A tryptophan on a beta strand is the landmark of this site on a DUF3303 family protein from Mycobacterium sp. Aromatic and aliphatic side chains surround it, with helices and a glycine-rich loop nearby. The binder is a 66-residue minibinder whose second helix lies along this surface, flanked by its first.

Target sequence: MKYVLEWRIRPGIGGQQAEADTQRAVELYSKWQPKVSILQFVGRIDAEGGFMVCEADNPADILEGTAKLANYVQYTCHPVVDVADWVQAGQEGIDFRKGIG

Starting binder: SKDFEDMTKEEKLEYLKKLIKKLEDKIKEIESNKQKEGDNAKQYALFVLQIFLQVVIRLYKEVESQ

Structure prediction before any mutation:
Amino acid sequence: MKYVLEWRIRPGIGGQQAEADTQRAVELYSKWQPKVSILQFVGRIDAEGGFMVCEADNPADILEGTAKLANYVQYTCHPVVDVADWVQAGQEGIDFRKGIG
Amino acid sequence: SKDFEDMTKEEKLEYLKKLIKKLEDKIKEIESNKQKEGDNAKQYALFVLQIFLQVVIRLYKEVESQ
Repeated sequence: MKYVLEWRIRPGIGGQQAEADTQRAVELYSKWQPKVSILQFVGRIDAEGGFMVCEADNPADILEGTAKLANYVQYTCHPVVDVADWVQAGQEGIDFRKGIG
Repeated sequence: SKDFEDMTKEEKLEYLKKLIKKLEDKIKEIESNKQKEGDNAKQYALFVLQIFLQVVIRLYKEVESQ
């Protein structure tokens, strides 16, 4: 199933925790294997956040990643379909409403 | 080694400059790596390091304004 993760960097918390967390993040990068397939990964041109388009069979695999960064990154997760499927569903909806009257 | 909280303003700024440089160097190293296996891991590593680079830059500015 396909998802668009909207991500934004949270304001800093106390500032002094950032040093320790940065050292931890370098360690986590070397050990962590993401459980999702990344299709696109983009940043907003205003530098306020961005989007990651990914696929996962189990939505818990999304949470595995987002939970690790939750102190520093705010996420909104959008389940999505490809535009071709979206168009097909839209036409089936039109046809259903026509059939009812 | 001295806890970050106990550092003077000048010590904090110097330390954070070095940390920013370390993160920037690591990002460049990963970006220049042309290994194709683990593309998800590479992209996500760059994302994570960039997040903390921005966090540390914000911390630098916060300390600088004190």

Every structure and outcome here is computed, and none comes from an experiment. Each variant is made from the working design, the best one so far, and compared with it.

## Variant 1: L49Q

With L49Q, computed binding goes down. The binder's L49, on the second helix, only grazes the target's V26, yet with glutamine there the complex can no longer be modelled reliably. So faint a contact hardly explains the loss, though leucine may also support the binder's own fold. The swap is dropped.

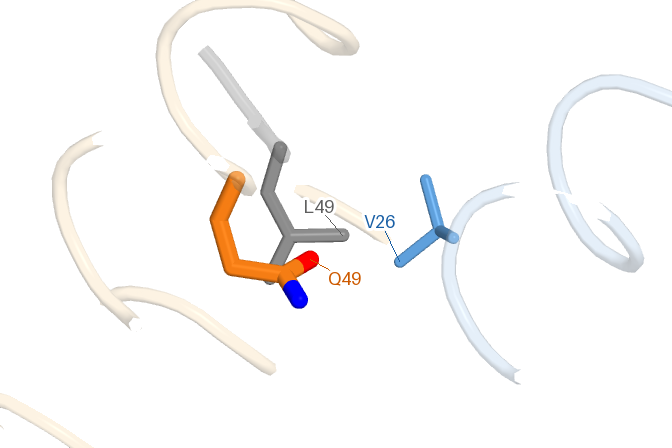
L49Q beside the target's V26, with the old side chain in gray, the new one in orange and target residues in blue. Dashes in these pictures mark polar contacts in a single prediction; the text follows the consensus of the predictions, so the two can differ.

## Variant 2: V55A

V55A is expected to be a weaker binder. Valine on the second helix rests against the target's Y72, while the alanine variant has no dependable placement. Removing two methyl groups probably leaves too little nonpolar surface to meet the ring, and valine stays.

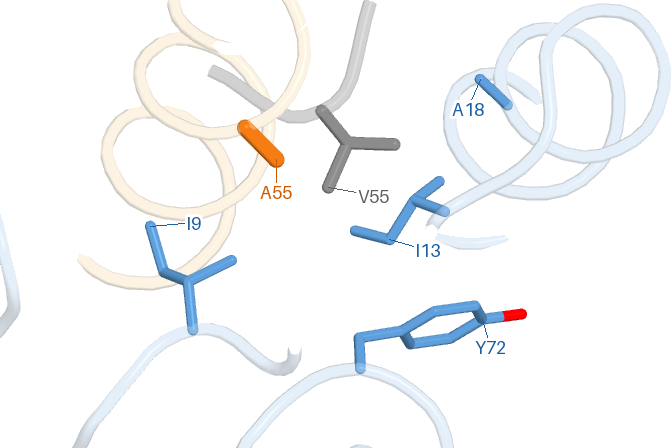
V55A with the target's I9, I13, A18 and Y72.

## Variant 3: Y44L

Y44L leaves computed binding about level. Leucine lies against the target's W32 and P34 just as tyrosine does, although contacts elsewhere with the target's S37, I38 and G15 lapse. A nonpolar side chain seems sufficient here, even without a ring or hydroxyl. With nothing gained, tyrosine is retained.

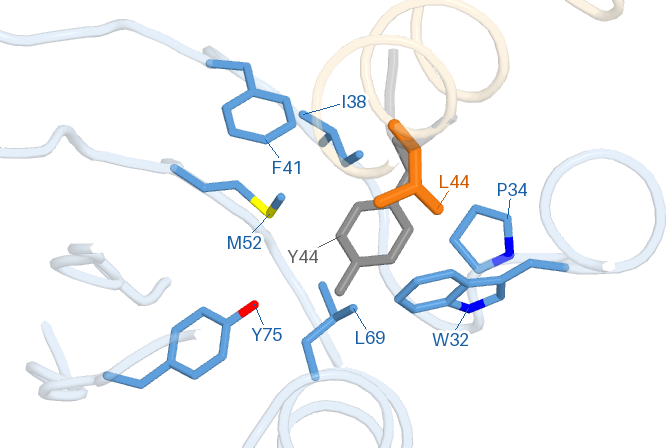
Y44L among target residues including W32, P34 and I38.

## Variant 4: K26R

K26R is computed to be neutral. On the first helix, lysine leans on the target's Y29, and arginine keeps that contact while adding a hydrogen bond to the same residue. Elsewhere, the binder's Q43 and I51 lose touch with the target's I38 and W7. The extra bond brings no net benefit, and the working design is unchanged.

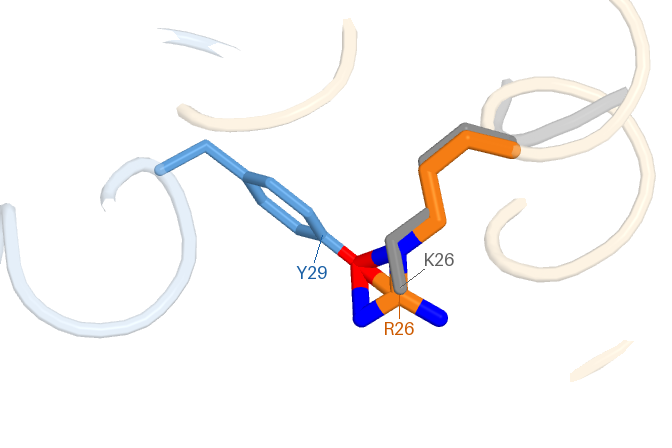
K26R next to the target's Y29.

## Variant 5: F52K

For F52K, computed binding falls. The binder's phenylalanine nestles among the target's D21, T22, A25, L69 and Y72, bridging two helices. With lysine, no trustworthy arrangement emerges. A flexible, charged chain is presumably a poor substitute for a flat ring in this largely nonpolar hollow, even with an aspartate at the rim. F52 remains.

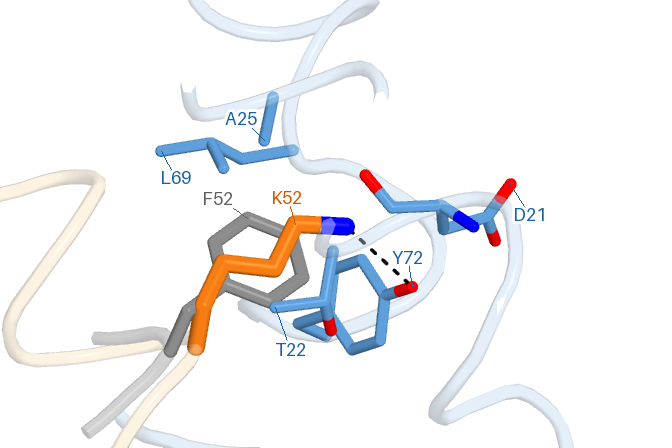
F52K surrounded by the target's D21, T22, A25, L69 and Y72.

## Variant 6: K22L+I57Q

With K22L+I57Q, computed binding goes up. On the first helix, lysine only brushes the target's Q23, whereas leucine settles against its V26. On the second, isoleucine has no lasting target contact, and glutamine just reaches the target's A47. Elsewhere, the binder's L46 meets the target's F41, its F47 trades L69 for M52, and its Q54 gains a hydrogen bond to W7.

The new nonpolar contact and a resettled second helix are both plausible causes, but neither swap is tested alone. The pair enters the working design.

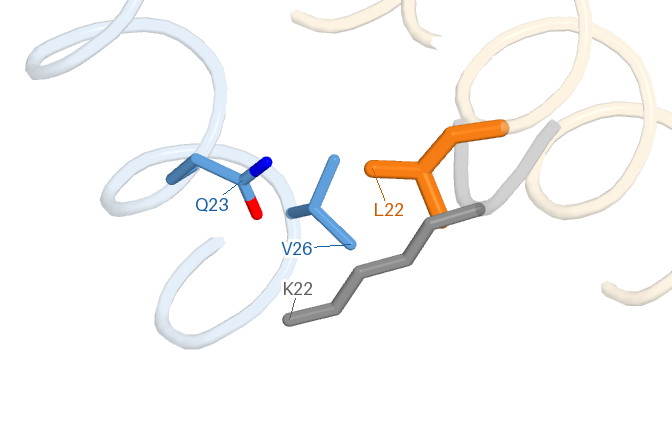
K22L with the target's Q23 and V26.

## Variant 7: V55E

V55E is expected to be a much weaker binder. In the working design, valine now touches the target's I9 and I13 as well as Y72. Glutamate would bring a charge into this greasy cluster, and the modelled complex becomes uncertain. Together with the alanine result, this suggests that the position needs both bulk and nonpolar character. The swap is discarded.

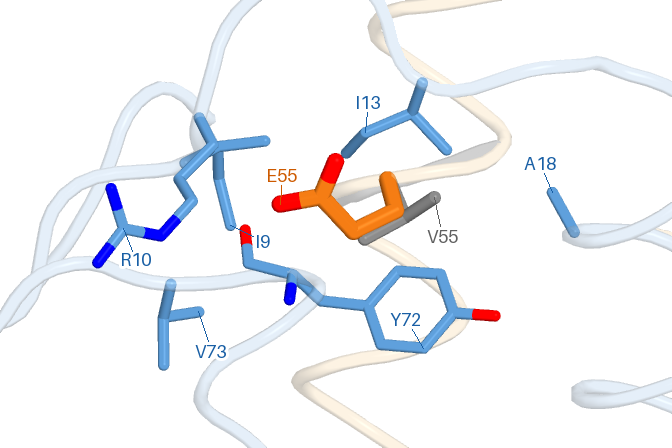
V55E, laid onto the earlier design's pose, with target residues including I9, I13 and Y72.

## Variant 8: V48I

Computed binding holds steady with V48I. Both side chains sit against the target's W32 from the second helix. There appears to be room for the extra carbon but no reward for it, so valine is kept.

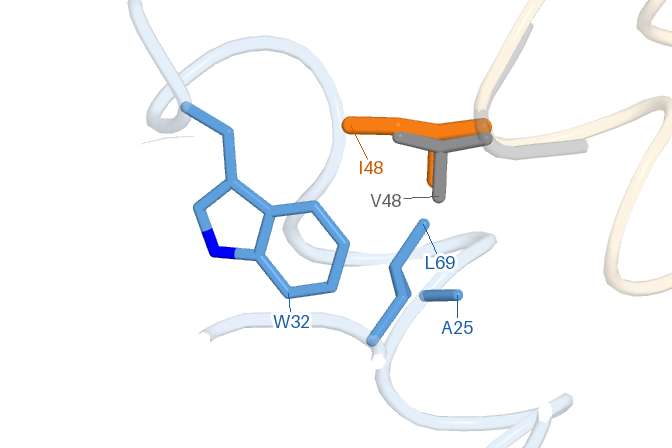
V48I near the target's A25, W32 and L69.

## Variant 9: E5Y+A45F

E5Y+A45F is computed to be unfavorable. In the binder's opening loop, glutamate skims the target's G15 and Q16, and tyrosine skims only Q16. On the second helix, phenylalanine keeps alanine's contact with the target's Y29 and extends to S30. The binder's K26 and I30 lose their hold on Y29, however, while its V48 gains one and other contacts shift along the second helix.

The larger ring may crowd the first helix away from that tyrosine, though the two swaps cannot be separated. Neither is carried forward.

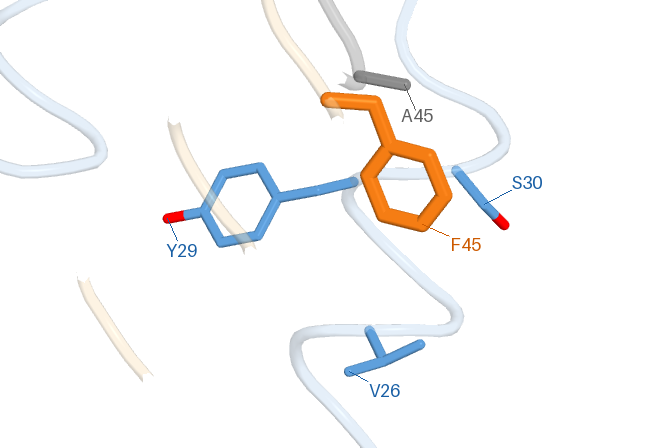
A45F beside the target's V26, Y29 and S30.

## Variant 10: F47W

F47W is expected to be a stronger binder. Phenylalanine on the second helix lies against the target's W7, F41 and M52, all on strands. Tryptophan keeps these partners and also reaches the target's L69 and Y75. The broader ring probably fills the pocket more completely, and it joins the working design.

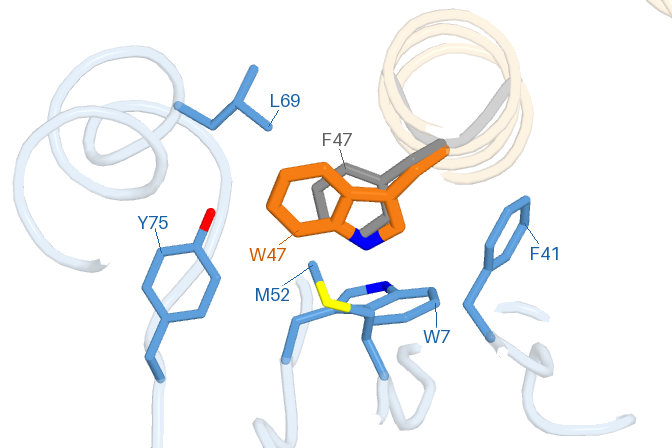
F47W amid the target's W7, F41, M52, L69 and Y75.

## Variant 11: W47Y

With W47Y, computed binding rises. Tyrosine retains the target's W7, F41 and M52, gives up L69, picks up I38, and replaces simple contact with Y75 by a hydrogen bond. Elsewhere, the binder's A45 reaches the target's W32, its R58 meets P11, and its K61 forms a salt bridge with E48. The binder's V55 loses contact with the target's I9, and its R58 loses a hydrogen bond to that residue's backbone.

Ring size alone evidently does not decide the matter. The pocket seems to suit an aromatic ring tipped with a hydroxyl that can pair with Y75. The working design now carries Y47.

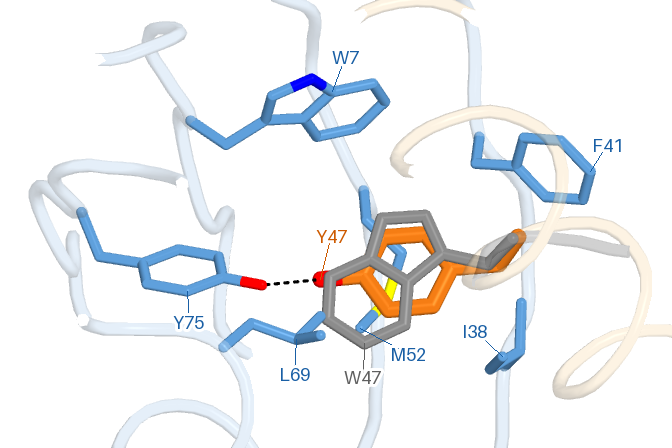
W47Y with the target's W7, I38, F41, M52, L69 and Y75.

## Variant 12: L59N

Computed binding drops sharply with L59N. Late in the second helix, leucine lies against the target's G15, while asparagine only hovers by I13, G14, G15 and A18. The first helix also loses contacts with the target's Q23, V26 and Y29, despite some gains along the second. Glycine leaves the backbone open to close approach, and leucine probably covers it better than a short polar amide can. Leucine stays.

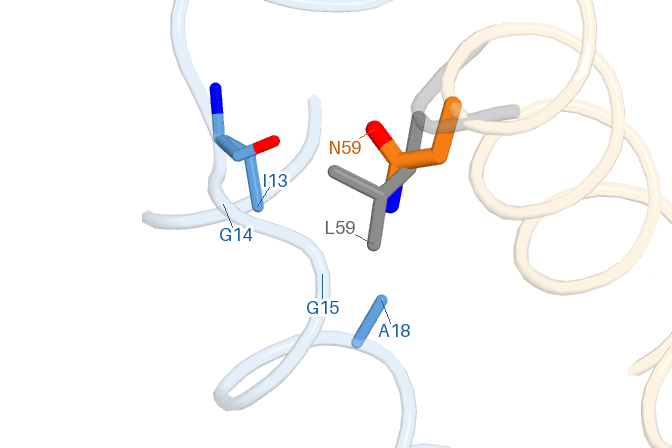
L59N alongside the target's I13, G14, G15 and A18.

## Variant 13: E62L

E62L is computed to be strongly unfavorable. Near the end of the second helix, glutamate makes a hydrogen bond to the backbone of the target's G12. Leucine cannot replace that bond and finds no steady partner. Contacts also shift farther away, with losses at the target's Q23, A25 and W32 and gains at V36 and I9. The glutamate may tether this end of the helix to the loop, and it is kept.

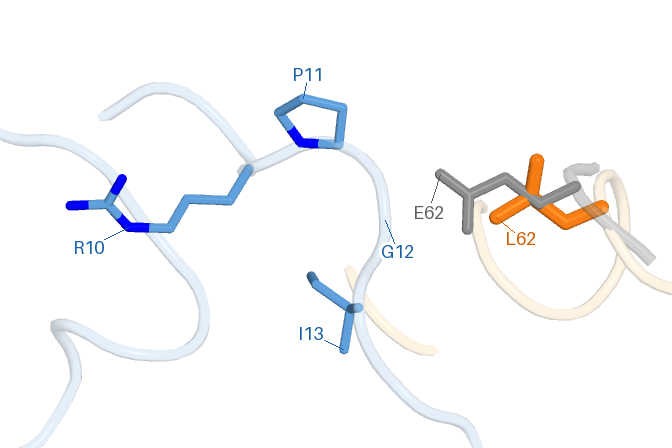
E62L by the target's R10, P11, G12 and I13.

## Variant 14: Y47K

With Y47K, computed binding goes down steeply. Tyrosine fits among the target's W7, I38, F41 and M52 and bonds to Y75, whereas the lysine variant cannot be placed with any assurance. Lysine can donate hydrogen bonds too, but it lacks the ring common to phenylalanine, tryptophan and tyrosine, and would probably have to bury its charge. The swap is not adopted.

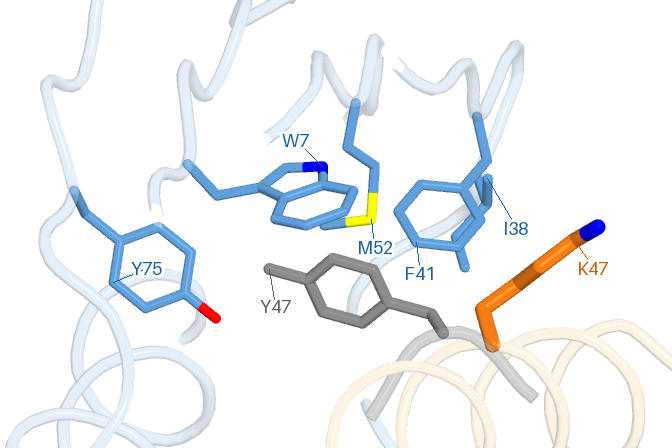
Y47K among the target's W7, I38, F41, M52 and Y75.

## Variant 15: Y47R+R58Q

Y47R+R58Q is expected to be a far weaker binder. One swap puts a charge in the pocket beside the target's W7. The other removes an arginine that lies along the target's I9 and P11 and forms a salt bridge with its E48. The resulting geometry is too uncertain to interpret. The lysine result makes position 47 a likely contributor, but the share of each swap is unknown, and both are dropped.

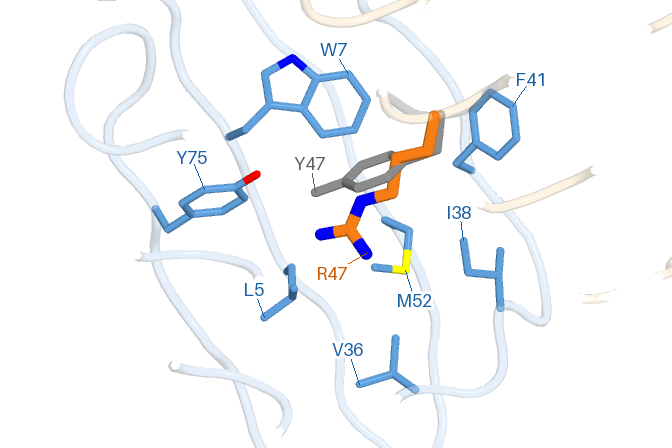
Y47R, laid onto the earlier design's pose, with target residues including W7, I38, F41, M52 and Y75.

## Variant 16: I51M+E62I

For I51M+E62I, computed binding falls a long way. The binder's I51 presses against the target's W7 and its E62 bonds to the backbone of G12, while the variant yields no reliable complex. Since E62L is already very costly, losing glutamate could account for the result, which says little about methionine. The working design stands.

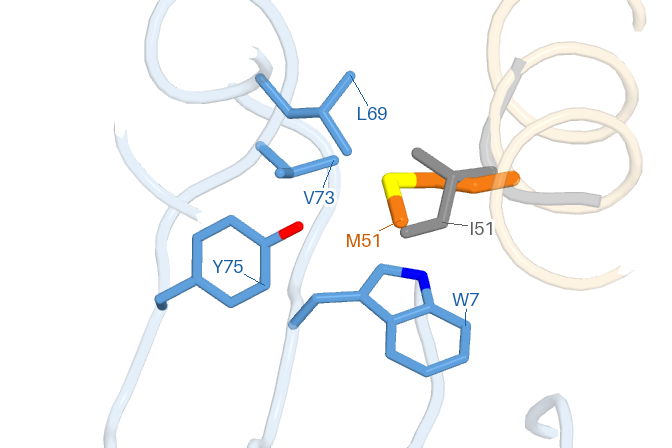
I51M near the target's W7, L69, V73 and Y75.

## Variant 17: E29L+Q54R

E29L+Q54R is computed to be highly unfavorable. On the first helix, the binder's E29 scarcely meets the target's Y29, and leucine makes no stable contact. On the second, Q54 hydrogen-bonds to the target's W7 and the backbone of G49 while fitting against I9 and A47. Arginine keeps only the I9 contact. The binder's Y47 also loses the target's W7 and I38, although its R58 regains a backbone bond to I9.

Disruption of the glutamine's network is the likelier cause, but no variant isolates it. Neither swap is retained.

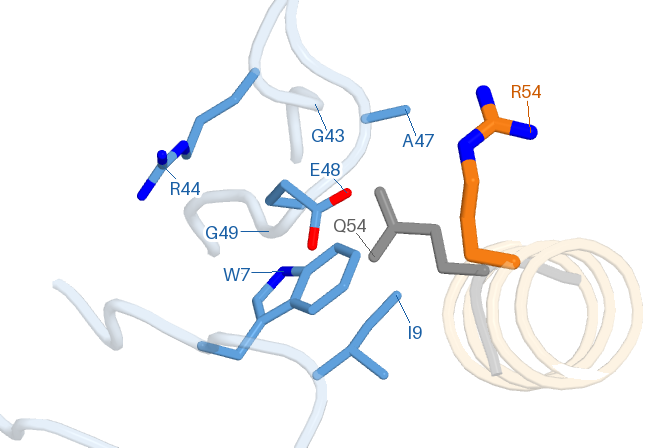
Q54R with target residues including W7, I9, A47 and G49.

## Variant 18: I51G

With I51G, computed binding goes down heavily. Isoleucine covers part of the target's W7, and without it the prediction settles on no convincing arrangement. Glycine removes that nonpolar contact and may also loosen the second helix. Isoleucine stays.

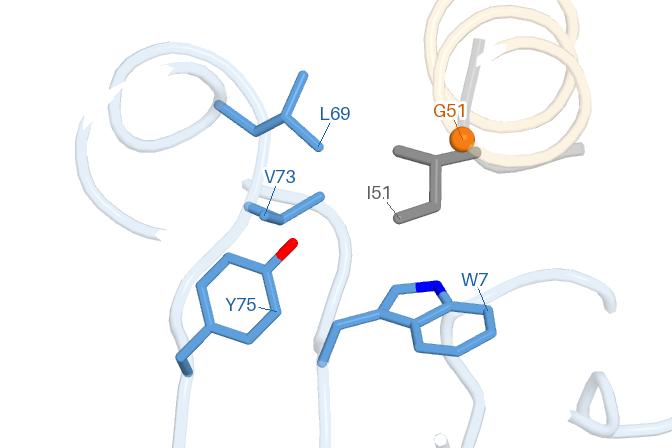
I51G, laid onto the earlier design's pose, with the target's W7, L69, V73 and Y75.

## What the target asks of a binder

The best design overall is variant 11, which differs from the start by K22L+F47Y+I57Q. It is expected to be a much stronger binder than the starting design, and its interface is modelled with confidence.

Final binder: SKDFEDMTKEEKLEYLKKLIKLLEDKIKEIESNKQKEGDNAKQYALYVLQIFLQVVQRLYKEVESQ

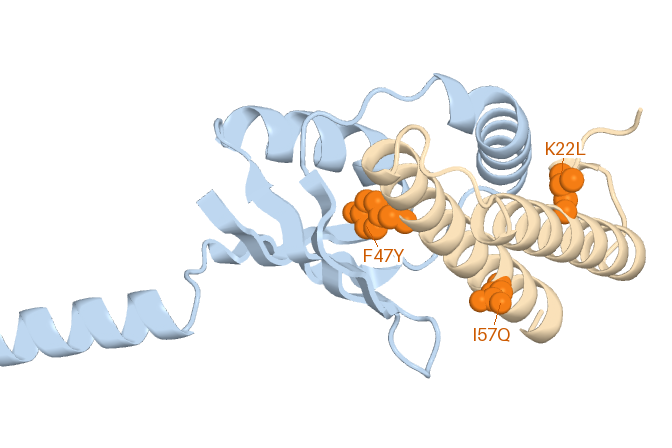
The whole final complex, with the target in pale blue, the binder in pale orange and side chains that differ from the start as orange spheres.

The predictions favor a helix that presents a nonpolar face to the target's W7 and the neighboring helices. Binder position 47 needs an aromatic ring, with tyrosine ahead of tryptophan and tryptophan ahead of phenylalanine. I51 against the target's W7, F52 between its helices, V55 against Y72 and L59 over G15 continue that face. Leucine is also preferred to glutamine at binder position 49, and L22 with Q57 is favored as a pair.

Polar side chains appear most useful where they have specific partners: the binder's Y47 with the target's Y75, its E62 with the G12 backbone and, less certainly, its Q54 with W7 and G49. There is some latitude at binder positions 26, 44 and 48, where the substitutes tried make little difference. The predictions argue against charge at binder positions 47, 52 and 55, against shrinking 51 or 55, against a small polar residue at 59, and against trading the glutamate at 62 for a nonpolar side chain.